Client: My target is the outer membrane protein assembly factor BamE from Hahella: MTKTKAFLLSLSLAFSALQAHAHPNHDRLQSIPEETAQDRGDFVMKKMVGAKRLDASWTHAERVETLYMDKGEEHLWRVSYKNSSAADAVKQTFFIFLDDNGNYVTSNYTGQP

My starting design is an 87-residue minibinder: MKIFSKDKEFLLFLQNEGGGKFKVELYLKGGLPFMDVEITPEQVELIKERIREFFKERGLDEEILDHYLFALDVKADYLKEEIKKRQ

Structure prediction before any mutation:
């Protein structure tokens, strides 16, 4: 059993698979546009800083990648932010995960949902 | 594909319902919902308190609770902004 934070908070894979199977419309042919995923990620980052889940240096973090992860029945947007001001190198990139409707699902420093 | 606490699977679903509302479902995976309500953003604090009580009564993981409460805040705030854009 590995270290717990991202492991405990990464319910998105089960959520997406269950949601796709349990809902009447399991055929979600389209996700939100990439630009919408970027806007939603930016919104989440503001909330992270405002709630002090990320320190204030993350206010100016650069969005560096927007990736749609489509692995079997698992569908997530991953929006990645870089803060070279962070002292800990392993905490210089932060990942926001969104579902096909742009809802916040989870976040971490590993990039694995 | 299951990513959850070491002891239990918990699922929170947040779905737009129109009319300025969103649906909140919370349940242990494989079971019936413990919570299945439609709320407005103004009702989010009441729902968060009920989720806190649910976790406390069952001794559930505080880190998962914190994550779910944040997801609810983000959803409510985003919906508030979408409502304003329609006006």
């Amino acid at each position: 059993m590995t270290k717990t934070k991202a492991f405990l908070l990464s319910l998105s894979l089960a959520f997406s698979a269950l949601q796709a199977h349990a809902h009447p419309n399991h055929d979600r042919l389209q996700s939100i546009p990439e630009e919408t995923a970027q806007d939603r990620g930016d919104f989440v980052m503001k909330k992270m800083v405002g709630a002090k889940r990320l320190d204030a240096s993350w206010t100016h973090a650069e969005r560096v990648e927007t990736l749609y992860m489509d692995k079997g029945e698992e569908h997530l947007w991953r929006v990645s932010y870089k803060n070279s001001s962070a002292a800990d190198a392993v905490k210089q990139t932060f990942f926001i995960f969104l579902d096909d409707n742009g809802n916040y699902v989870t976040s971490n420093y590993t990039g694995q949902p | 594909m299951k990513i959850f606490s070491k002891d239990k699977e918990f699922l929170l679903f947040l779905q737009n319902e129109g009319g300025g509302k969103f649906k909140v479902e919370l349940y242990l995976k494989g079971g019936l919902p413990f919570m299945d309500v439609e709320i407005t953003p103004e009702q989010v604090e009441l729902i968060k308190e009920r989720i806190r009580e649910f976790f406390k009564e069952r001794g559930l993981d505080e880190e998962i609770l914190d994550h779910y409460l944040f997801a609810l805040d983000v959803k409510a705030d985003y919906l508030k902004e979408e409502i304003k854009k329609r006006q």

How does it sit?

Consultant: Mainly on its second helix. Binder Phe70 lies against target Lys47, Met48, Arg53 and Tyr104, and binder Ala71 meets that same tyrosine. Further along, binder Val74, Asp77, Tyr78 and Glu81 cover target Phe43. Binder Asp66, Asp77 and Glu82 form salt bridges with target Arg53, Lys47 and Arg40 respectively, while binder Lys75 and the Leu14 backbone hydrogen-bond to target Asn103. All structures and binding effects here are computed, not measured.

Client: Does the mutant with phenylalanine 70 to tryptophan and tyrosine 78 to glutamate enhance binding?

Consultant: No, it greatly reduces predicted binding. No reliable placement emerges, so there are no new contacts to inspect. Tryptophan may be too bulky for Phe70's site, and glutamate removes the ring lying on target Arg40 and Phe43, but either change could be responsible.

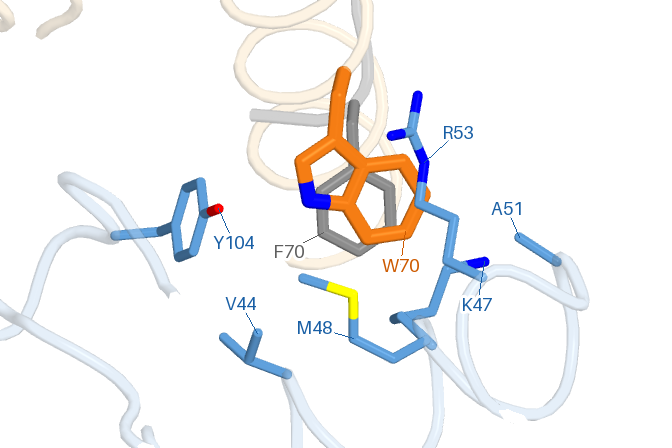
Phenylalanine 70 to tryptophan near target Lys47, Met48, Arg53 and Tyr104, with the old side chain gray, the new one orange and the target's residues blue. Dashes in these pictures mark polar contacts in a single prediction; the text follows the consensus of the predictions, so the two can differ.

Client: Would ordering glutamine 15 to aspartate with glutamate 82 to leucine give me a better binder?

Consultant: Yes, a better binder is predicted, and it becomes the working design. The contacts don't explain why. Position 15 has no stable contact before or after, and Leu82 gives up the salt bridge to target Arg40 as the binder shifts.

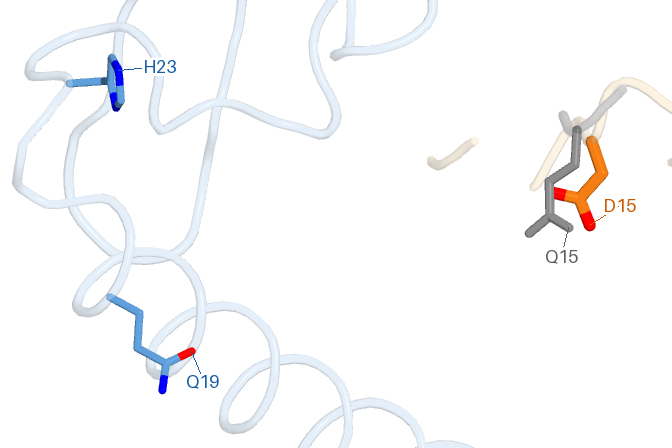
Glutamine 15 to aspartate, with target Gln19 and His23.

Client: Do tyrosine 78 to isoleucine and glutamate 81 to tyrosine cost us anything?

Consultant: Yes, some predicted binding is lost. Ile78 still meets target Arg40 and Phe43, but Tyr81 only grazes Phe43, where glutamate rested against it. Binder Val74 also slides from target Phe43 to Tyr104, so poorer coverage of Phe43 may be the cost.

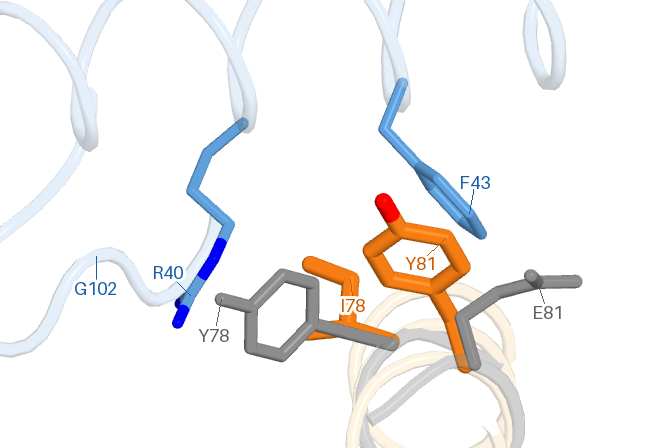
Tyrosine 78 to isoleucine and glutamate 81 to tyrosine, by target Arg40 and Phe43.

Client: Does phenylalanine 10 to valine with asparagine 16 to serine enhance binding?

Consultant: Yes, it enhances predicted binding, and both changes are kept. The binder sits differently, with Ser16 against target Asn101, whereas asparagine had no lasting contact. Position 10 has none either way. Smaller side chains may let the first strand settle closer, though neither change can be credited alone.

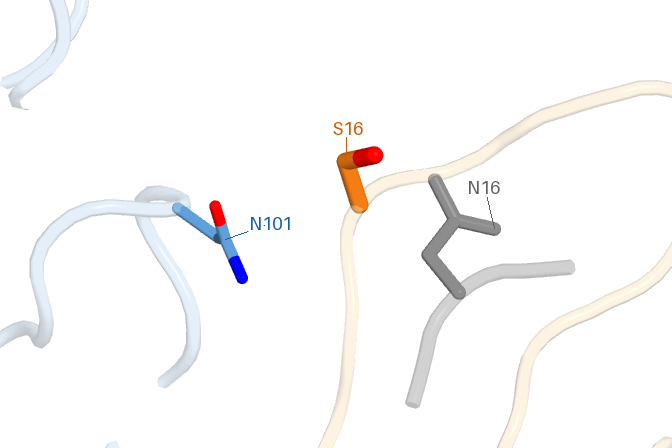
Asparagine 16 to serine, beside target Asn101.

Client: Would serine 16 to threonine with glutamate 81 to aspartate give me a better binder?

Consultant: No, an equivalent one is predicted, so the working design stays. Thr16 lets go of target Asn101, and the shorter Asp81 hardly reaches target Phe43. Some first-strand backbone bonds go too, suggesting that these particular contacts are dispensable.

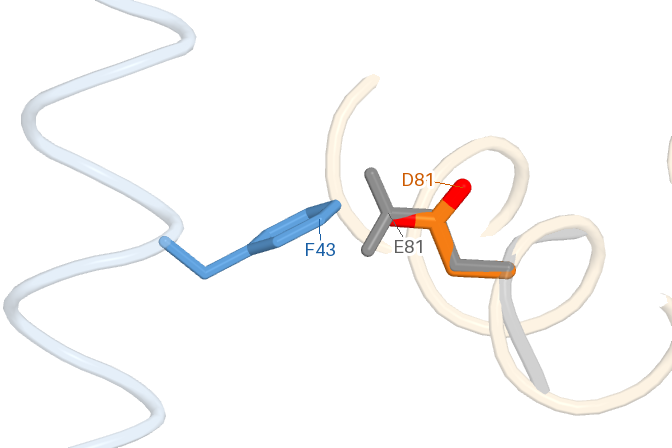
Glutamate 81 to aspartate, beside target Phe43.

Client: Is there a cost to leucine 14 to phenylalanine with histidine 67 to phenylalanine?

Consultant: Yes, a large predicted loss. Leu14 bonds through its backbone to target Asn101 and Asn103, while Phe14 makes no stable contact. Phe67 lies along target Tyr104, Val105 and Thr106, but its ring cannot make histidine's hydrogen bond to Tyr104. Either loss could matter.

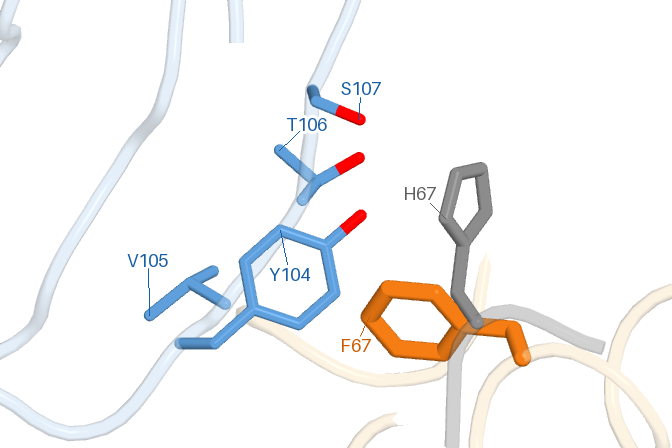
Histidine 67 to phenylalanine, near target Tyr104, Val105 and Thr106.

Client: Does isoleucine 3 to phenylalanine with phenylalanine 4 to arginine enhance binding?

Consultant: No, predicted binding is essentially unaltered, and neither is kept. Ile3 only brushes target Glu74, whereas Phe3 meets target Glu74, Leu76 and Pro113, and both new residues make backbone bonds to Glu74. However, position 4 loses Leu76, and the first strand loses polar contacts. The gains and losses may cancel.

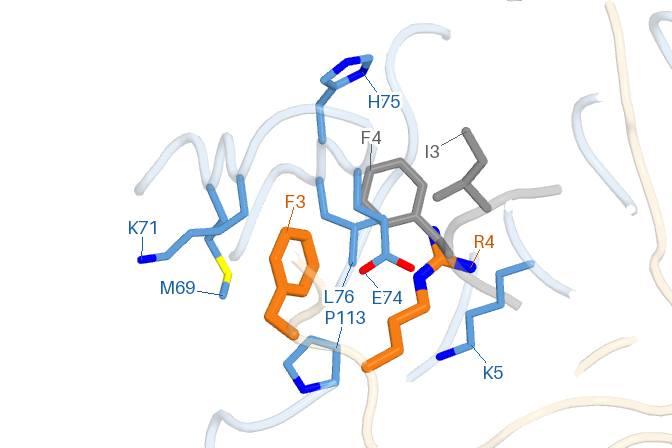
Isoleucine 3 to phenylalanine and phenylalanine 4 to arginine, near target Glu74, Leu76 and Pro113.

Client: Would ordering valine 74 to isoleucine with lysine 75 to glutamate improve on what I have?

Consultant: No, a worse binder is predicted. In a different pose, Ile74 adds target Val44 and Tyr104 to valine's partners, Phe43 and Lys47. Glu75 trades lysine's hydrogen bond to target Asn103 for a salt bridge with target Arg40. The added contacts apparently don't repay the rearrangement.

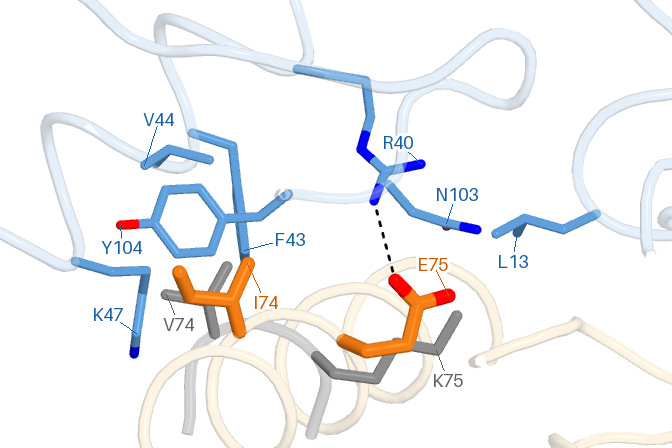
Valine 74 to isoleucine and lysine 75 to glutamate, among target Arg40, Phe43, Lys47, Asn103 and Tyr104.

Client: Do aspartate 77 to tyrosine and tyrosine 78 to aspartate cost us anything?

Consultant: Yes, predicted binding falls sharply, and the mutant cannot be placed with confidence. The swap removes both the acid paired with target Lys47 and the ring covering target Arg40 and Phe43, plausibly mismatching both sites.

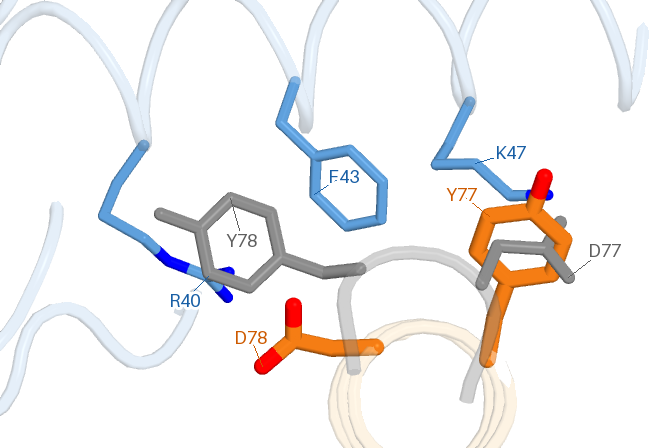
Aspartate 77 to tyrosine and tyrosine 78 to aspartate, with target Arg40, Phe43 and Lys47.

Client: Does leucine 14 to arginine with lysine 75 to arginine enhance binding?

Consultant: No, it greatly reduces modelled binding. The binder sits differently, and although Arg75 preserves lysine's contacts with target Asn103, Arg14 loses leucine's hold on target Asn101 and Asn103. That points toward position 14 without isolating it.

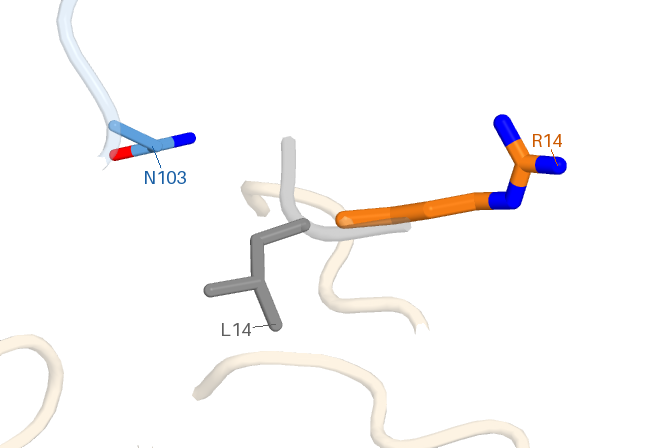
Leucine 14 to arginine, with target Asn103.

Client: Would phenylalanine 70 to methionine with tyrosine 78 to phenylalanine give me a better binder?

Consultant: No, the prediction is a worse one. Both keep their neighbours, but Phe78 lacks the hydroxyl and loses the hydrogen bond to target Arg40. Flexible methionine may also fill its site less snugly than a flat ring.

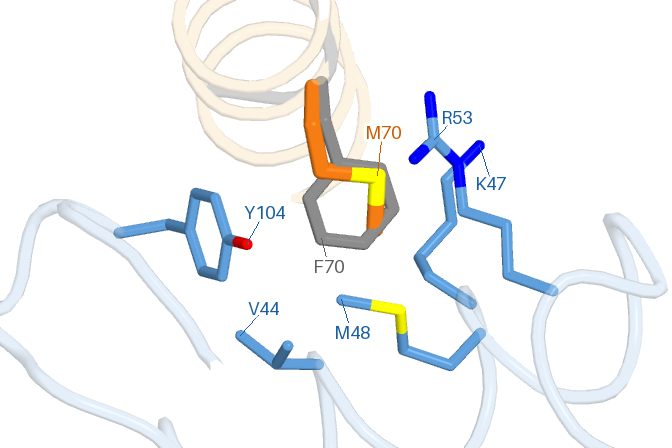
Phenylalanine 70 to methionine, among target Lys47, Met48, Arg53 and Tyr104.

Client: Does leucine 14 to arginine with lysine 75 to valine cost us binding?

Consultant: Yes, a great deal is predicted to be lost. Arg14 again finds no stable partner, and the short, nonpolar Val75 only skims target Asn103, without lysine's hydrogen bond. Arginine at 14 is the shared suspect, though position 75 changes both times.

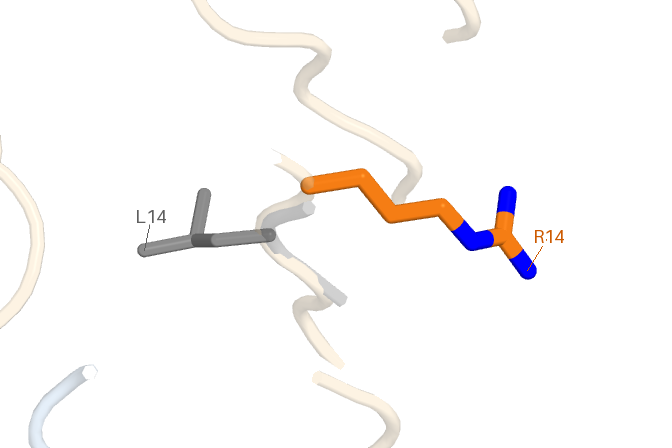
Leucine 14 to arginine, with no target residue near enough to draw.

Client: Does aspartate 66 to glutamate with alanine 71 to glycine enhance binding?

Consultant: No, computed binding is much weaker. Glu66 keeps the charge but loses the salt bridge to target Arg53, so reach may matter. Gly71 lacks the methyl group that rests on target Tyr104, and glycine also tends to loosen helices.

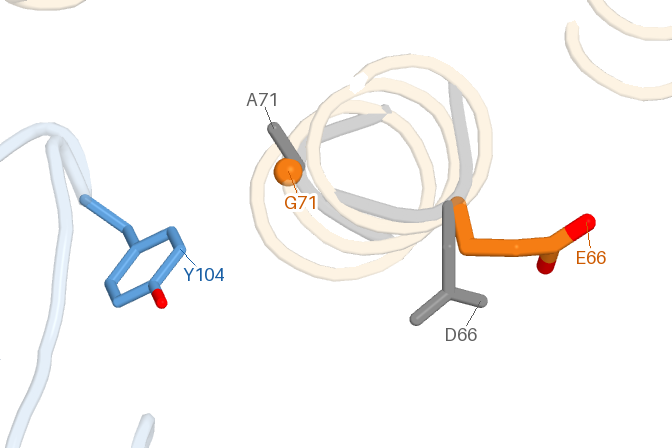
Aspartate 66 to glutamate and alanine 71 to glycine, with target Tyr104.

Client: Would alanine 71 to tyrosine with glutamate 81 to leucine be a better one to order?

Consultant: No, a far worse binder is predicted. The new residues still meet target Tyr104 and Phe43 respectively, but binder Leu14 comes away from target Asn101 and Asn103. A large ring in alanine's place may lever the binder out of position.

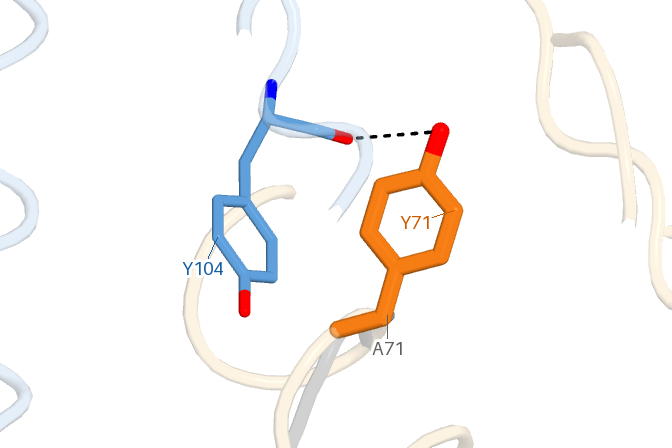
Alanine 71 to tyrosine, beside target Tyr104.

Client: Do lysine 8 to arginine and glutamate 17 to valine cost us anything?

Consultant: No, the mutant gains predicted binding and becomes the working design. Arg8 grazes target Val105 and Thr106, where lysine had no lasting contact, and Val17 gives up a salt bridge to target Arg40. As the binder shifts, some first-strand backbone bonds go, but its Lys2 and Ile3 engage target Glu74, and Ile3 reaches target Met69. The benefit may therefore arise indirectly, at the binder's N-terminus.

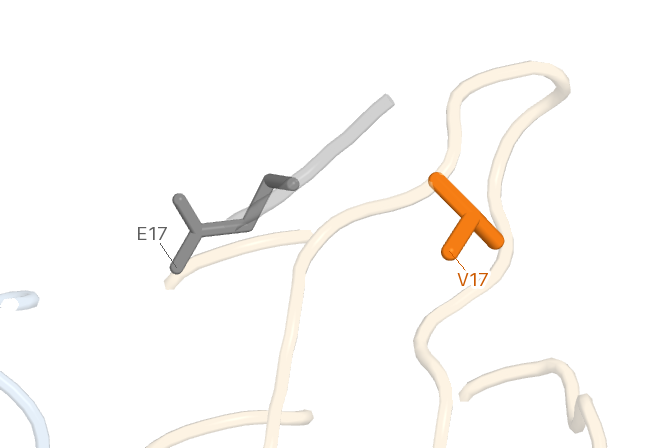
Glutamate 17 to valine, with no target residue near enough to draw.

Client: Does lysine 6 to glycine with isoleucine 39 to valine enhance binding?

Consultant: No, it reduces predicted binding. Neither original residue holds the target steadily, nor does Val39, and Gly6 only brushes target Glu74. Yet binder Lys2 and Ile3 lose their grip on Glu74. Glycine may slacken the loop, or valine may alter the binder's own packing.

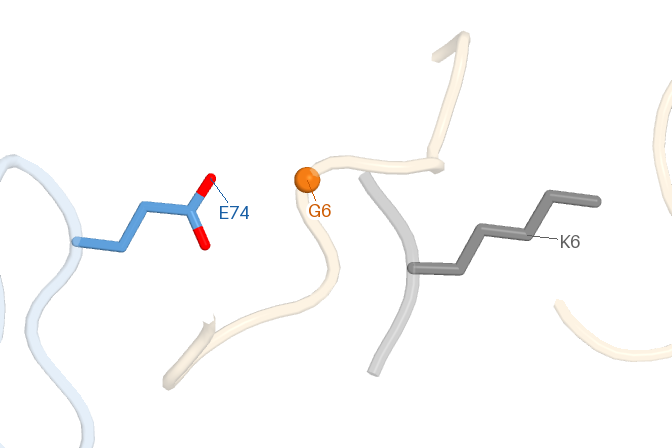
Lysine 6 to glycine, near target Glu74.

Client: Which design comes out best overall?

Consultant: The one carrying lysine 8 to arginine, phenylalanine 10 to valine, glutamine 15 to aspartate, asparagine 16 to serine, glutamate 17 to valine and glutamate 82 to leucine. It is predicted to bind far better than the start, with a confidently modelled interface.

Its sequence is: MKIFSKDREVLLFLDSVGGGKFKVELYLKGGLPFMDVEITPEQVELIKERIREFFKERGLDEEILDHYLFALDVKADYLKELIKKRQ

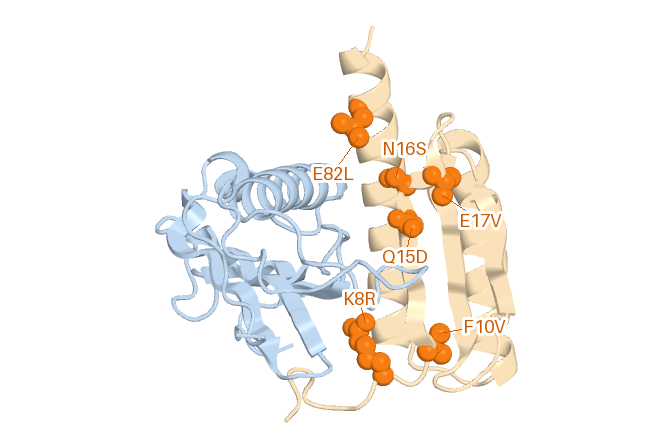
The final complex, with the target pale blue, the binder pale orange and side chains that differ from the start as orange spheres.

Client: So what does this target want from a binder?

Consultant: The predictions favor keeping the second helix's central face and adjusting its surroundings, though paired changes make each preference an inference. That face uses Phe70 against target Met48 and Tyr104, small Ala71 against Tyr104, Val74 on target Phe43 and Lys47, and Tyr78 offering both a ring and a hydrogen bond to target Arg40. Its polar residues pair up too: binder Asp66 and Asp77 with target Arg53 and Lys47, binder His67 with target Tyr104 and Thr106, and binder Lys75 with target Asn103.

Beyond the helix, they favor binder Leu14 with its backbone on target Asn103, and hydrophobic Ile3 and Phe4 along the target strand around Glu74. Salt bridges to target Arg40 appear expendable. They disfavor mutants that put an acid at binder position 78, replace Phe70, shrink or greatly enlarge Ala71, or put arginine or phenylalanine at 14.